Designing a minibinder against a DUF2383 domain-containing protein

The target is a DUF2383 domain-containing protein from Oceanospirillales.

Target sequence: MDFETLSQWRRAVYCAAMASRNRNHVLLFSDMLKQDAAPFTKLQTKTWAYLEGELKSLDNLERFFNEFDQWQTELLKEQDSFGAEAAQQACQSLYSATYALLDESANDCELVQLSNQQLFTEMADMGSETDELIQRHNEFEREVFDLLTSGKPKRECILAVRKLATEEDESSLGISLD

Starting binder sequence: MDWRMYPLDESDFDRRADRRFRESFRELNAVRRAFRDDDDDDDRDRRRREYRAARDEFYDELEDALDEAR

A model of the two together, with the target as the first chain:
């Protein structure tokens, strides 16, 4: 993918899509620590709302971003498990999505993409089969990038990407609610 | 809650992850947080250069790890 050609809102949408695709990494890890994941889900909702034009205040979005960042820092503090790593990658994806809206020079798309690929590498190193999951994730990323480069009107594009990223419960690593 | 983690299981999820990426990731974000809380607008270009340097170091670490896995 050529992330250097993406406009600011397109960079934010890509990162938000990755965050939403992998939301269960955060929800699962938080659940295992008996912690509430509301700061993640609130910022996720507000970031999509801002991108879609329903939330207009950048100051409001930044308040939720700061609450989220404080929360995820404490959640992941002194955690070194694979589950923590997967949750951290999803949190970084949401951080990067929102940060792209707060600082137009930011472009974390490659960071978000490569960090997710590292999760597959570690999963394979543990002996798990990853080929089918990687193929499904590559298809997801291709569909997102195709929408972002399609020439669709901005709002229509954002709604289509959100639907794609949220309609399946299963994450890139195969994690879903029963 | 019941979670489906196939092909992973709970023991895989608890395994110790590679510290290189976890530490580099937190360091990158810490650099960004430190300069975002700074009220000095005259240092904006410096903050961007420092963030890019940290990001480039993260990419180098990631590229090395991916090469080792081949």
């Amino acid at each position: 993918m050529d992330f250097e050609t993406l406009s600011q809102w397109r960079r934010a949408v890509y990162c938000a899509a990755m965050a939403s695709r992998n939301r269960n990494h955060v929800l699962l890890f938080s659940d295992m620590l008996k912690q509430d994941a509301a700061p993640f889900t609130k910022l996720q909702t507000k970031t999509w709302a801002y991108l879609e034009g329903e939330l207009k205040s950048l100051d409001n979005l930044e308040r939720f971003f700061n609450e989220f960042d404080q929360w995820q820092t404490e959640l992941l503090k002194e955690q070194d498990s694979f589950g923590a790593e997967a949750a951290q990658q999803a949190c970084q994806s949401l951080y990067s999505a929102t940060y792209a809206l707060l600082d137009e020079s930011a472009n974390d798309c490659e960071l978000v993409q490569l960090s997710n690929q590292q999760l597959f590498t570690e999963m394979a190193d543990m002996g798990s089969e990853t080929d089918e999951l990687i193929q499904r994730h590559n298809e997801f990323e291709r569909e997102v990038f195709d929408l972002l480069t399609s020439g669709k009107p901005k709002r229509e594009c954002i709604l289509a990407v959100r639907k794609l990223a949220t309609e399946e419960d299963e994450s890139s690593l195969g994690i879903s609610l029963d | 809650m019941d979670w489906r983690m196939y092909p992973l299981d709970e023991s895989d999820f608890d395994r110790r992850a590679d510290r290189r990426f976890r530490e580099s990731f937190r360091e990158l974000n810490a650099v960004r947080r430190a300069f975002r809380d700074d009220d000095d607008d005259d240092d904006r270009d410096r903050r961007r250069r420092e963030y890019r340097a940290a990001r480039d170091e993260f990419y180098d670490e990631l590229e090395d790890a991916l090469d080792e896995a081949r």

Nothing here is measured: all structures and binding effects are computed predictions.

1. What do the binder swaps Trp3Tyr, Arg55Ser and Glu63Ile do together? Trp3, in the binder's strand, lies against target Asn24, Leu27, Leu28 and Ile175 through Leu177, and hydrogen-bonds to Asp31. In the third helix, Arg55 grazes target Asn107 and Glu63 has no steady partner. The predicted effect is positive, and this candidate becomes the running best. Tyr3 keeps target Leu28 and Leu177, while Ile63 gains target Glu110, Leu111 and Leu114. Covering those leucines with a nonpolar side chain may outweigh the smaller ring's losses, though no swap is tested alone.

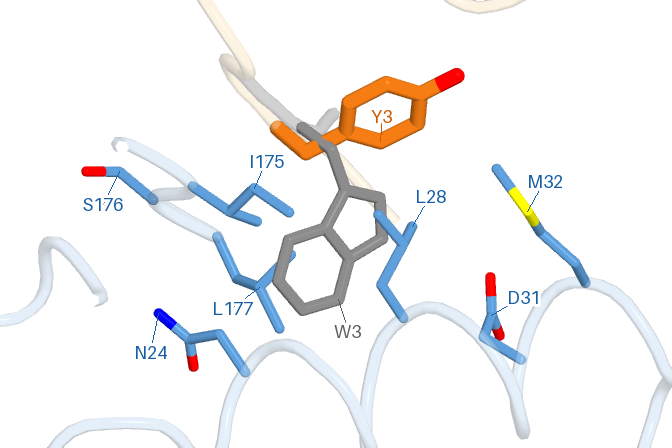
Trp3Tyr, with the old side chain gray, the new one orange, and target residues including Leu28, Asp31 and Leu177 blue. These views use one predicted model apiece and draw its polar contacts as dashes; a bond that most other predictions lack is treated as absent in the text.

2. How do Leu8Ile and Asn29Tyr fare? Loop residue Leu8 rests on target Phe82 and Met123; Asn29, in the second helix, hydrogen-bonds to target Gln92 and touches Tyr95. Predicted binding is about unchanged, so the running best stays. Ile8 adds target Ile175, and Tyr29 touches the same neighbours without the hydrogen bond. Gains and losses may simply cancel.

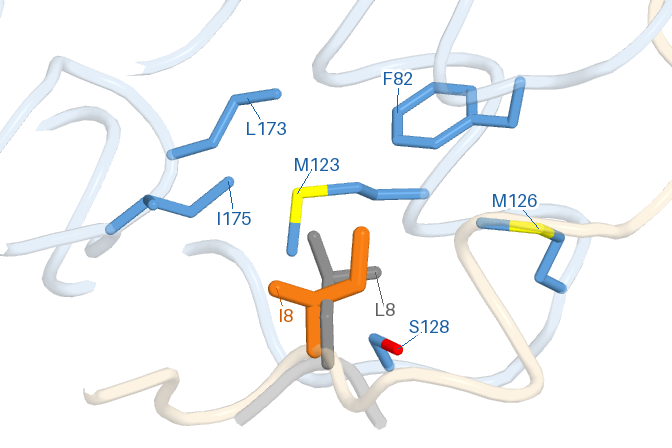
Leu8Ile beside target Phe82, Met123 and Ile175.

3. What about Phe21Tyr with Asn29Gln, both in the second helix? Phe21 leans on target Gln118, and Asn29 meets target Gln92 and Tyr95. The candidate comes out behind in the prediction and is dropped. It has no reliable placement on the target, so contacts cannot show whether the added hydroxyl or the longer amide is responsible.

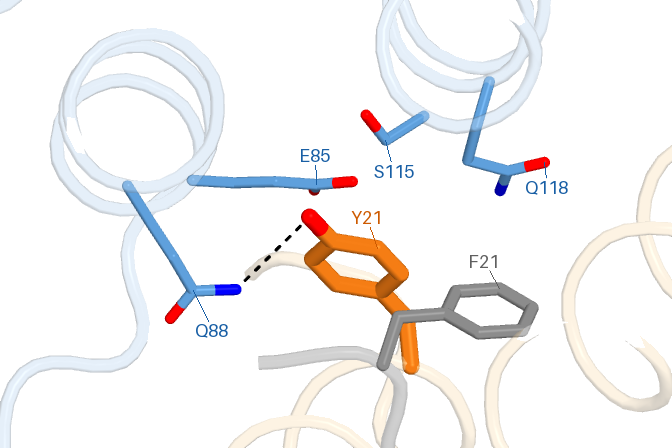
Phe21Tyr near target Glu85, Gln88 and Gln118.

4. What follows from Phe35Arg and Leu66Ile? Phe35, in the second helix, only brushes target Tyr99 and Asp103, whereas Leu66, in the third, sits against target Leu114, Ser115 and Gln118. The pair is expected to hurt and is set aside. The new contacts are uncertain, but isoleucine branches closer to the backbone and may fit this helical surface less well.

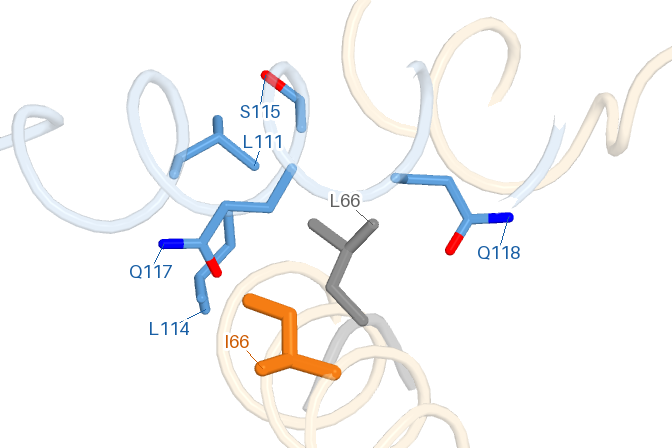
Leu66Ile, overlaid on the earlier pose, with target Leu114, Ser115 and Gln118.

5. How does the binder respond to Met5Glu and Arg33Asn? Met5, in the strand, lightly touches target Leu28, Met32, Gly174 and Ile175; Arg33, in the second helix, forms a salt bridge with target Asp69. This candidate is far less likely to bind, by the model, and no dependable complex emerges. Placing a charge beside nonpolar residues while removing a salt bridge could be costly at both sites.

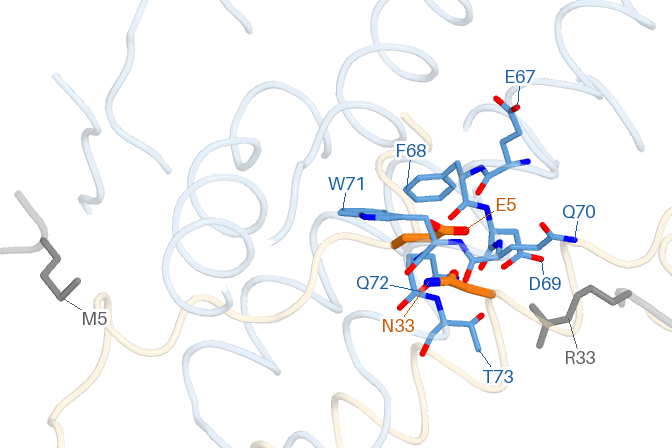
The Met5Glu, Arg33Asn candidate, overlaid on the earlier pose, near target Asp69, Gln70 and Thr73.

6. Do Asp2Arg and Ala69Asp make a difference? Near the binder's two ends, Asp2 skims target Ser176 through Asp178, and Ala69 skims target Gln118 and Thr121. The swaps are predicted to weaken binding. The candidate cannot be placed with confidence, and such faint original contacts do not explain the loss.

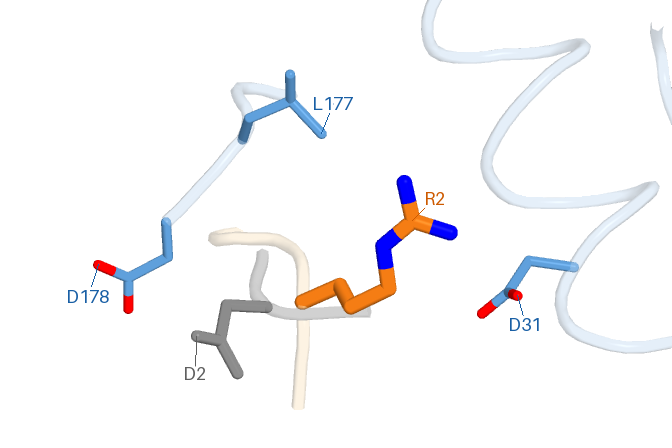
Asp2Arg with target Asp31, Leu177 and Asp178.

7. What happens with Met1Phe, Leu28Tyr and Arg32Leu? Met1 touches target Leu177. In the second helix, the binder's Leu28 just reaches target Leu111, while Arg32 lies on target Tyr99 and pairs with Asp108. The predicted effect is strongly negative, with the binding geometry unresolved. Losing the salt bridge is one plausible cause, and crowding by the new rings is another.

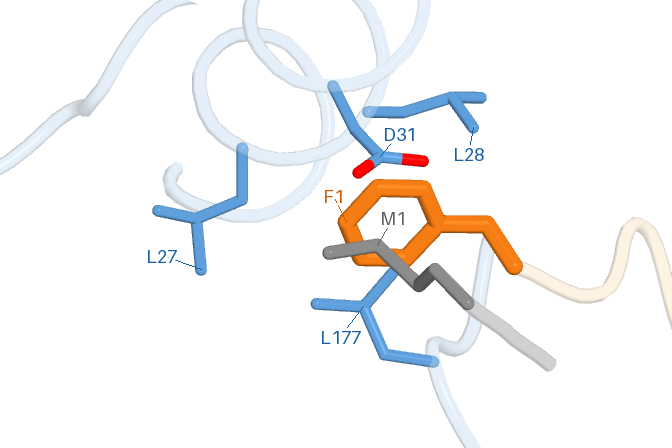
Met1Phe among target Leu27, Leu28, Asp31 and Leu177.

8. Where do Arg4Leu, Ile63Leu and Arg70Leu lead? Arg4 shares a backbone hydrogen bond with target Ser176, and Ile63 covers target Glu110, Leu111 and Leu114. The terminal Arg70 touches target Leu114 and hydrogen-bonds to Gln117. In the prediction, this candidate falls behind the running best. Its contacts are unknown, though leucine cannot make arginine's side-chain hydrogen bonds and may fit differently from isoleucine at position 63.

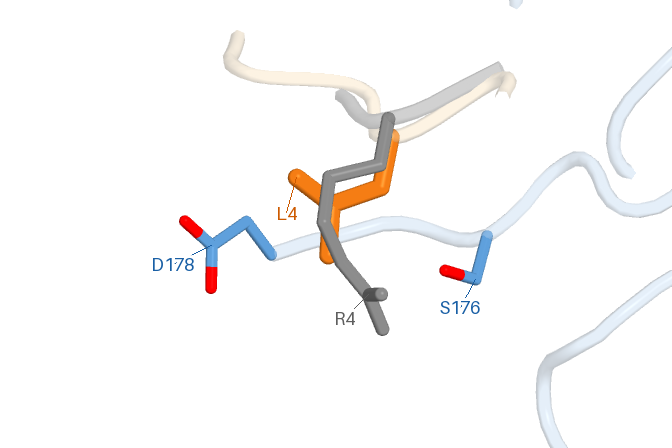
Arg4Leu next to target Ser176 and Asp178.

9. What is the effect of Arg36Lys with Leu66Asn? Arg36, in the second helix, forms a salt bridge with target Glu62, hydrogen-bonds to Asn66 and lies against Phe65 and Tyr99. Binder Leu66 meets target Leu114, Ser115 and Gln118. These swaps are expected to hurt considerably, and no trustworthy arrangement is found. Lysine keeps the charge but lacks arginine's flat hydrogen-bonding group, and asparagine makes a nonpolar contact polar; either could matter.

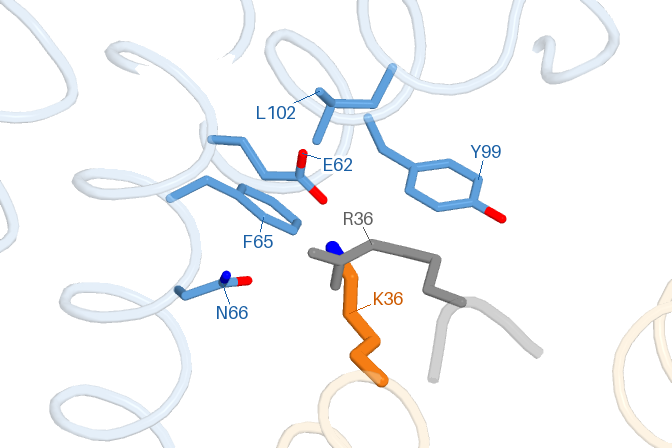
Arg36Lys, overlaid on the earlier pose, with target Glu62, Asn66 and Tyr99.

10. How do Pro7Arg and Arg19Glu compare with the running best? Loop residue Pro7 nestles against target Met123 and Leu133, and Arg19, early in the second helix, touches target Asp80. By the model, the candidate is less likely to bind, and its position is uncertain. Arginine may suit the nonpolar patch poorly, and glutamate may repel target Asp80.

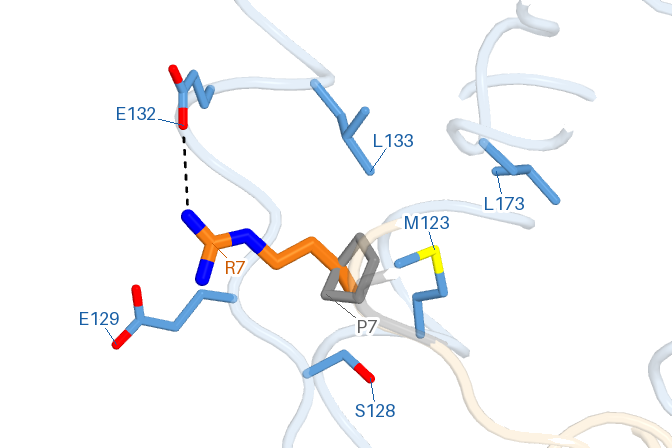
Pro7Arg near target Met123, Ser128 and Leu133.

11. What comes of Asp2Ser and Ala17Pro? Asp2 makes only glancing contact with the target's tail. Ala17, in the loop before the second helix, has a backbone hydrogen bond to target Asp80 and touches Glu85. The candidate comes out ahead in the prediction, and both swaps are carried forward. Ser2 remains peripheral, while Pro17 lies against target Ser81, Phe82 and Glu122 without that hydrogen bond. Proline may steady the loop, and serine removes a negative charge near target Asp178.

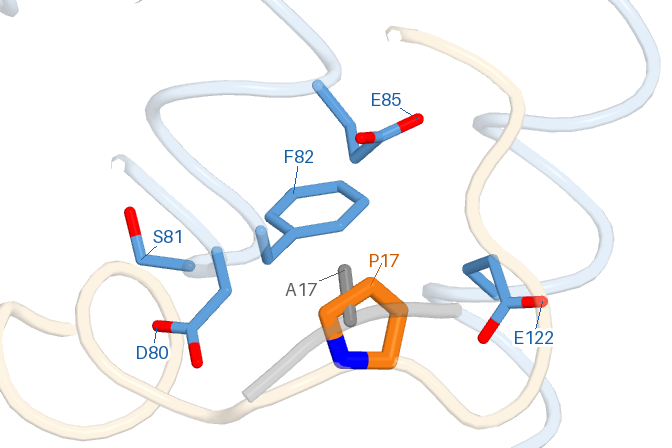
Ala17Pro with target Asp80, Ser81, Phe82 and Glu122.

12. What do Arg19Pro and Arg32Leu bring? Arg19 now grazes target Gln118 and Glu122, while Arg32 rests on target Tyr95 and Tyr99 and forms a salt bridge with Asp108. Binding is predicted to weaken sharply, leaving no credible pose. Both candidates containing Arg32Leu suffer badly, which suggests that this arginine matters, although proline could also disturb the second helix.

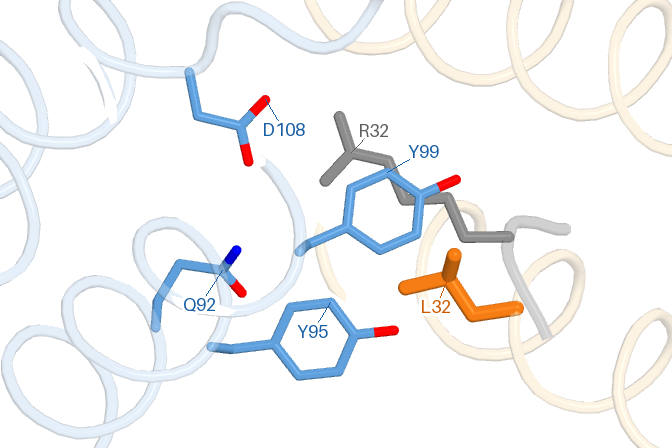
Arg32Leu, overlaid on the earlier pose, with target Tyr95, Tyr99 and Asp108.

13. How does Arg19Ala with Ile63Leu turn out? Arg19 has only its light contacts with target Gln118 and Glu122; Ile63 spans target Glu110, Leu111 and Leu114. The predicted effect is negative, so neither swap is kept. Ala19 touches target Gln118, but Leu63 retains only target Leu114. Together with candidate 8, this hints that isoleucine's shape fits better here, though Ile63Leu is never tried alone.

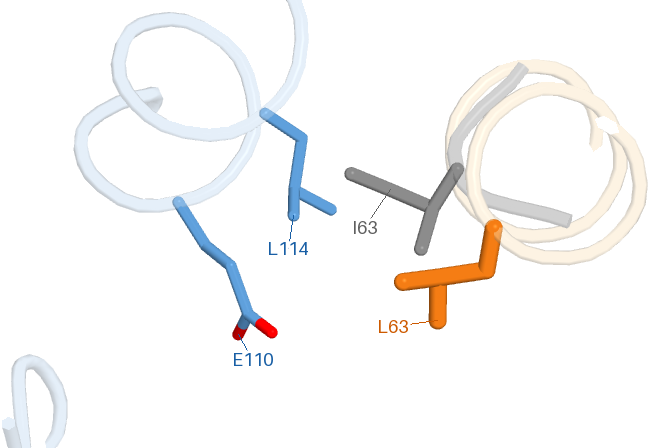
Ile63Leu, with the old binder overlaid on the new pose, beside target Glu110 and Leu114.

14. What changes with Asn29Ala and Tyr59Lys? Asn29 hydrogen-bonds to target Gln92 and touches Tyr95. Tyr59, in the third helix, hydrogen-bonds to the target backbone at Asn107 and Leu111 and lies against Asp108 and Leu111. The pair is predicted to strengthen binding and joins the running best. Ala29 has no lasting contact, and Lys59 lies along target Glu110. Elsewhere, binder Met1 gains target Leu27 and Leu28, and binder Tyr6 forms a backbone hydrogen bond with target Gly174. Lysine may suit the acidic neighbourhood, although no salt bridge appears; the lost hydrogen bonds seem dispensable.

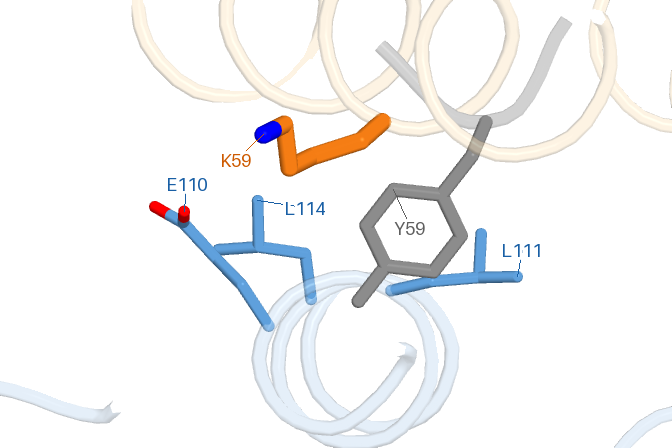
Tyr59Lys, with the old binder overlaid on the new pose, beside target Glu110, Leu111 and Leu114.

15. What results from Pro17Asn and Leu66Phe? Pro17 now sits against target Asp80, Ser81 and Glu85, and Leu66 against target Leu114 and Gln117. The candidate comes out far behind in the prediction and is discarded. Yet Asn17 hydrogen-bonds to target Glu85, Glu122 and the Asp80 backbone, and Phe66 adds target Gln118, so local contacts do not explain the result. A looser loop or a bulky ring might be the cost, and binder Met1 and Tyr3 also lose some nonpolar contacts.

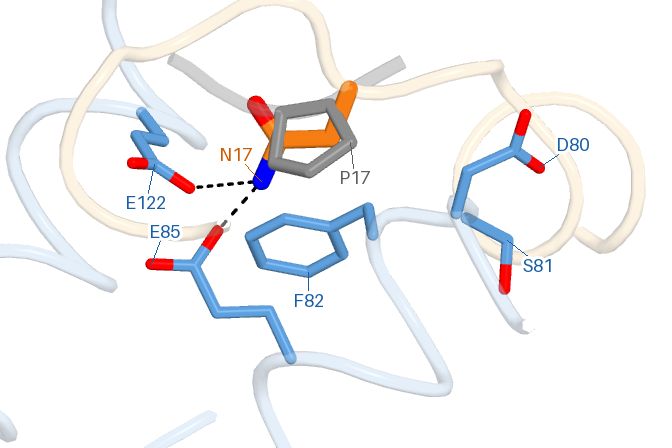
Pro17Asn with target Asp80, Glu85 and Glu122.

16. How do the neighbouring loop swaps Arg15Ser and Arg16Pro play out? Arg15 shares a backbone hydrogen bond with target Phe82, and both touches Met126 and bonds to its backbone. Arg16 forms a salt bridge with target Asp80. The swaps are expected to help, and both are kept. Ser15 preserves the bond to target Phe82, Pro16 only brushes the target loop, and binder Asp18 gains a backbone hydrogen bond to target Glu122. A loop held in a suitable shape may be worth more than the lost arginine contacts.

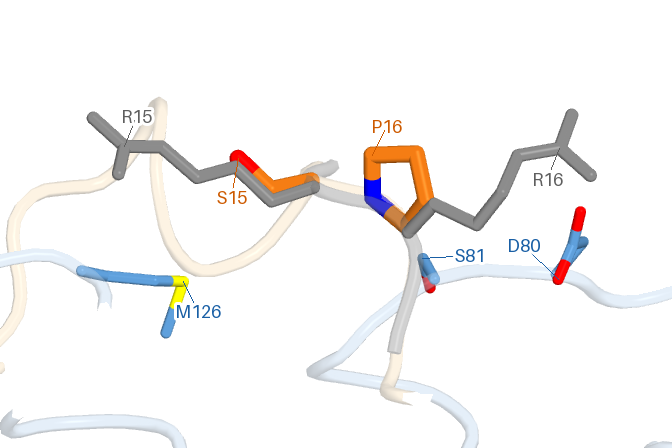
Arg15Ser and Arg16Pro near target Asp80, Ser81 and Met126.

Candidate 16 is the best overall, far ahead of the start in the prediction and with a confidently modelled interface. It carries Asp2Ser, Trp3Tyr, Arg15Ser, Arg16Pro, Ala17Pro, Asn29Ala, Arg55Ser, Tyr59Lys and Glu63Ile.

Final binder sequence: MSYRMYPLDESDFDSPPDRRFRESFRELAAVRRAFRDDDDDDDRDRRRREYRAASDEFKDELIDALDEAR

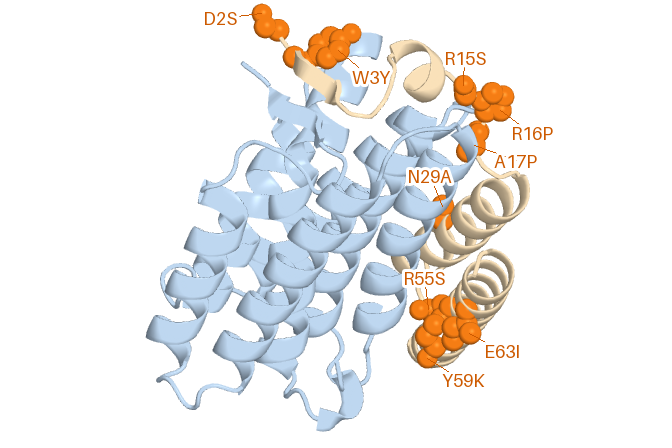
The final complex, with the target pale blue, the binder pale orange and side chains that differ from the start as orange spheres.

What does this target want from a binder? Because the swaps come in groups, preferences at single positions are inferences. The predictions favor nonpolar or aromatic side chains on the target's hydrophobic patches: binder Met1, Tyr3 and Phe13 around target Leu28; binder Pro7 and Leu8 on target Met123; and binder Phe58, Leu62, Ile63 and Leu66 along target Leu111 and Leu114. Binder Phe21 and Phe25 add rings against target glutamines.

They also favor backbone hydrogen bonds from binder positions 2, 4, 13 and 15, and prolines at 16 and 17 beside the target's Asp80 loop. The target's acidic residues are best met, in the model, by positive or hydrogen-bonding partners. In the final design, binder Arg4 pairs with target Glu170, Arg22 with target Asp80, and Arg32 and Arg36 with target Asp69, while Tyr51 and Ser55 bond to target Asp108.

The predictions disfavor candidates that put charge at binder positions 5 or 7, give up the arginines at 32, 33 or 36, or replace Ile63 or Leu66, even with close relatives. Extra hydrogen bonds alone are no assurance of stronger predicted binding.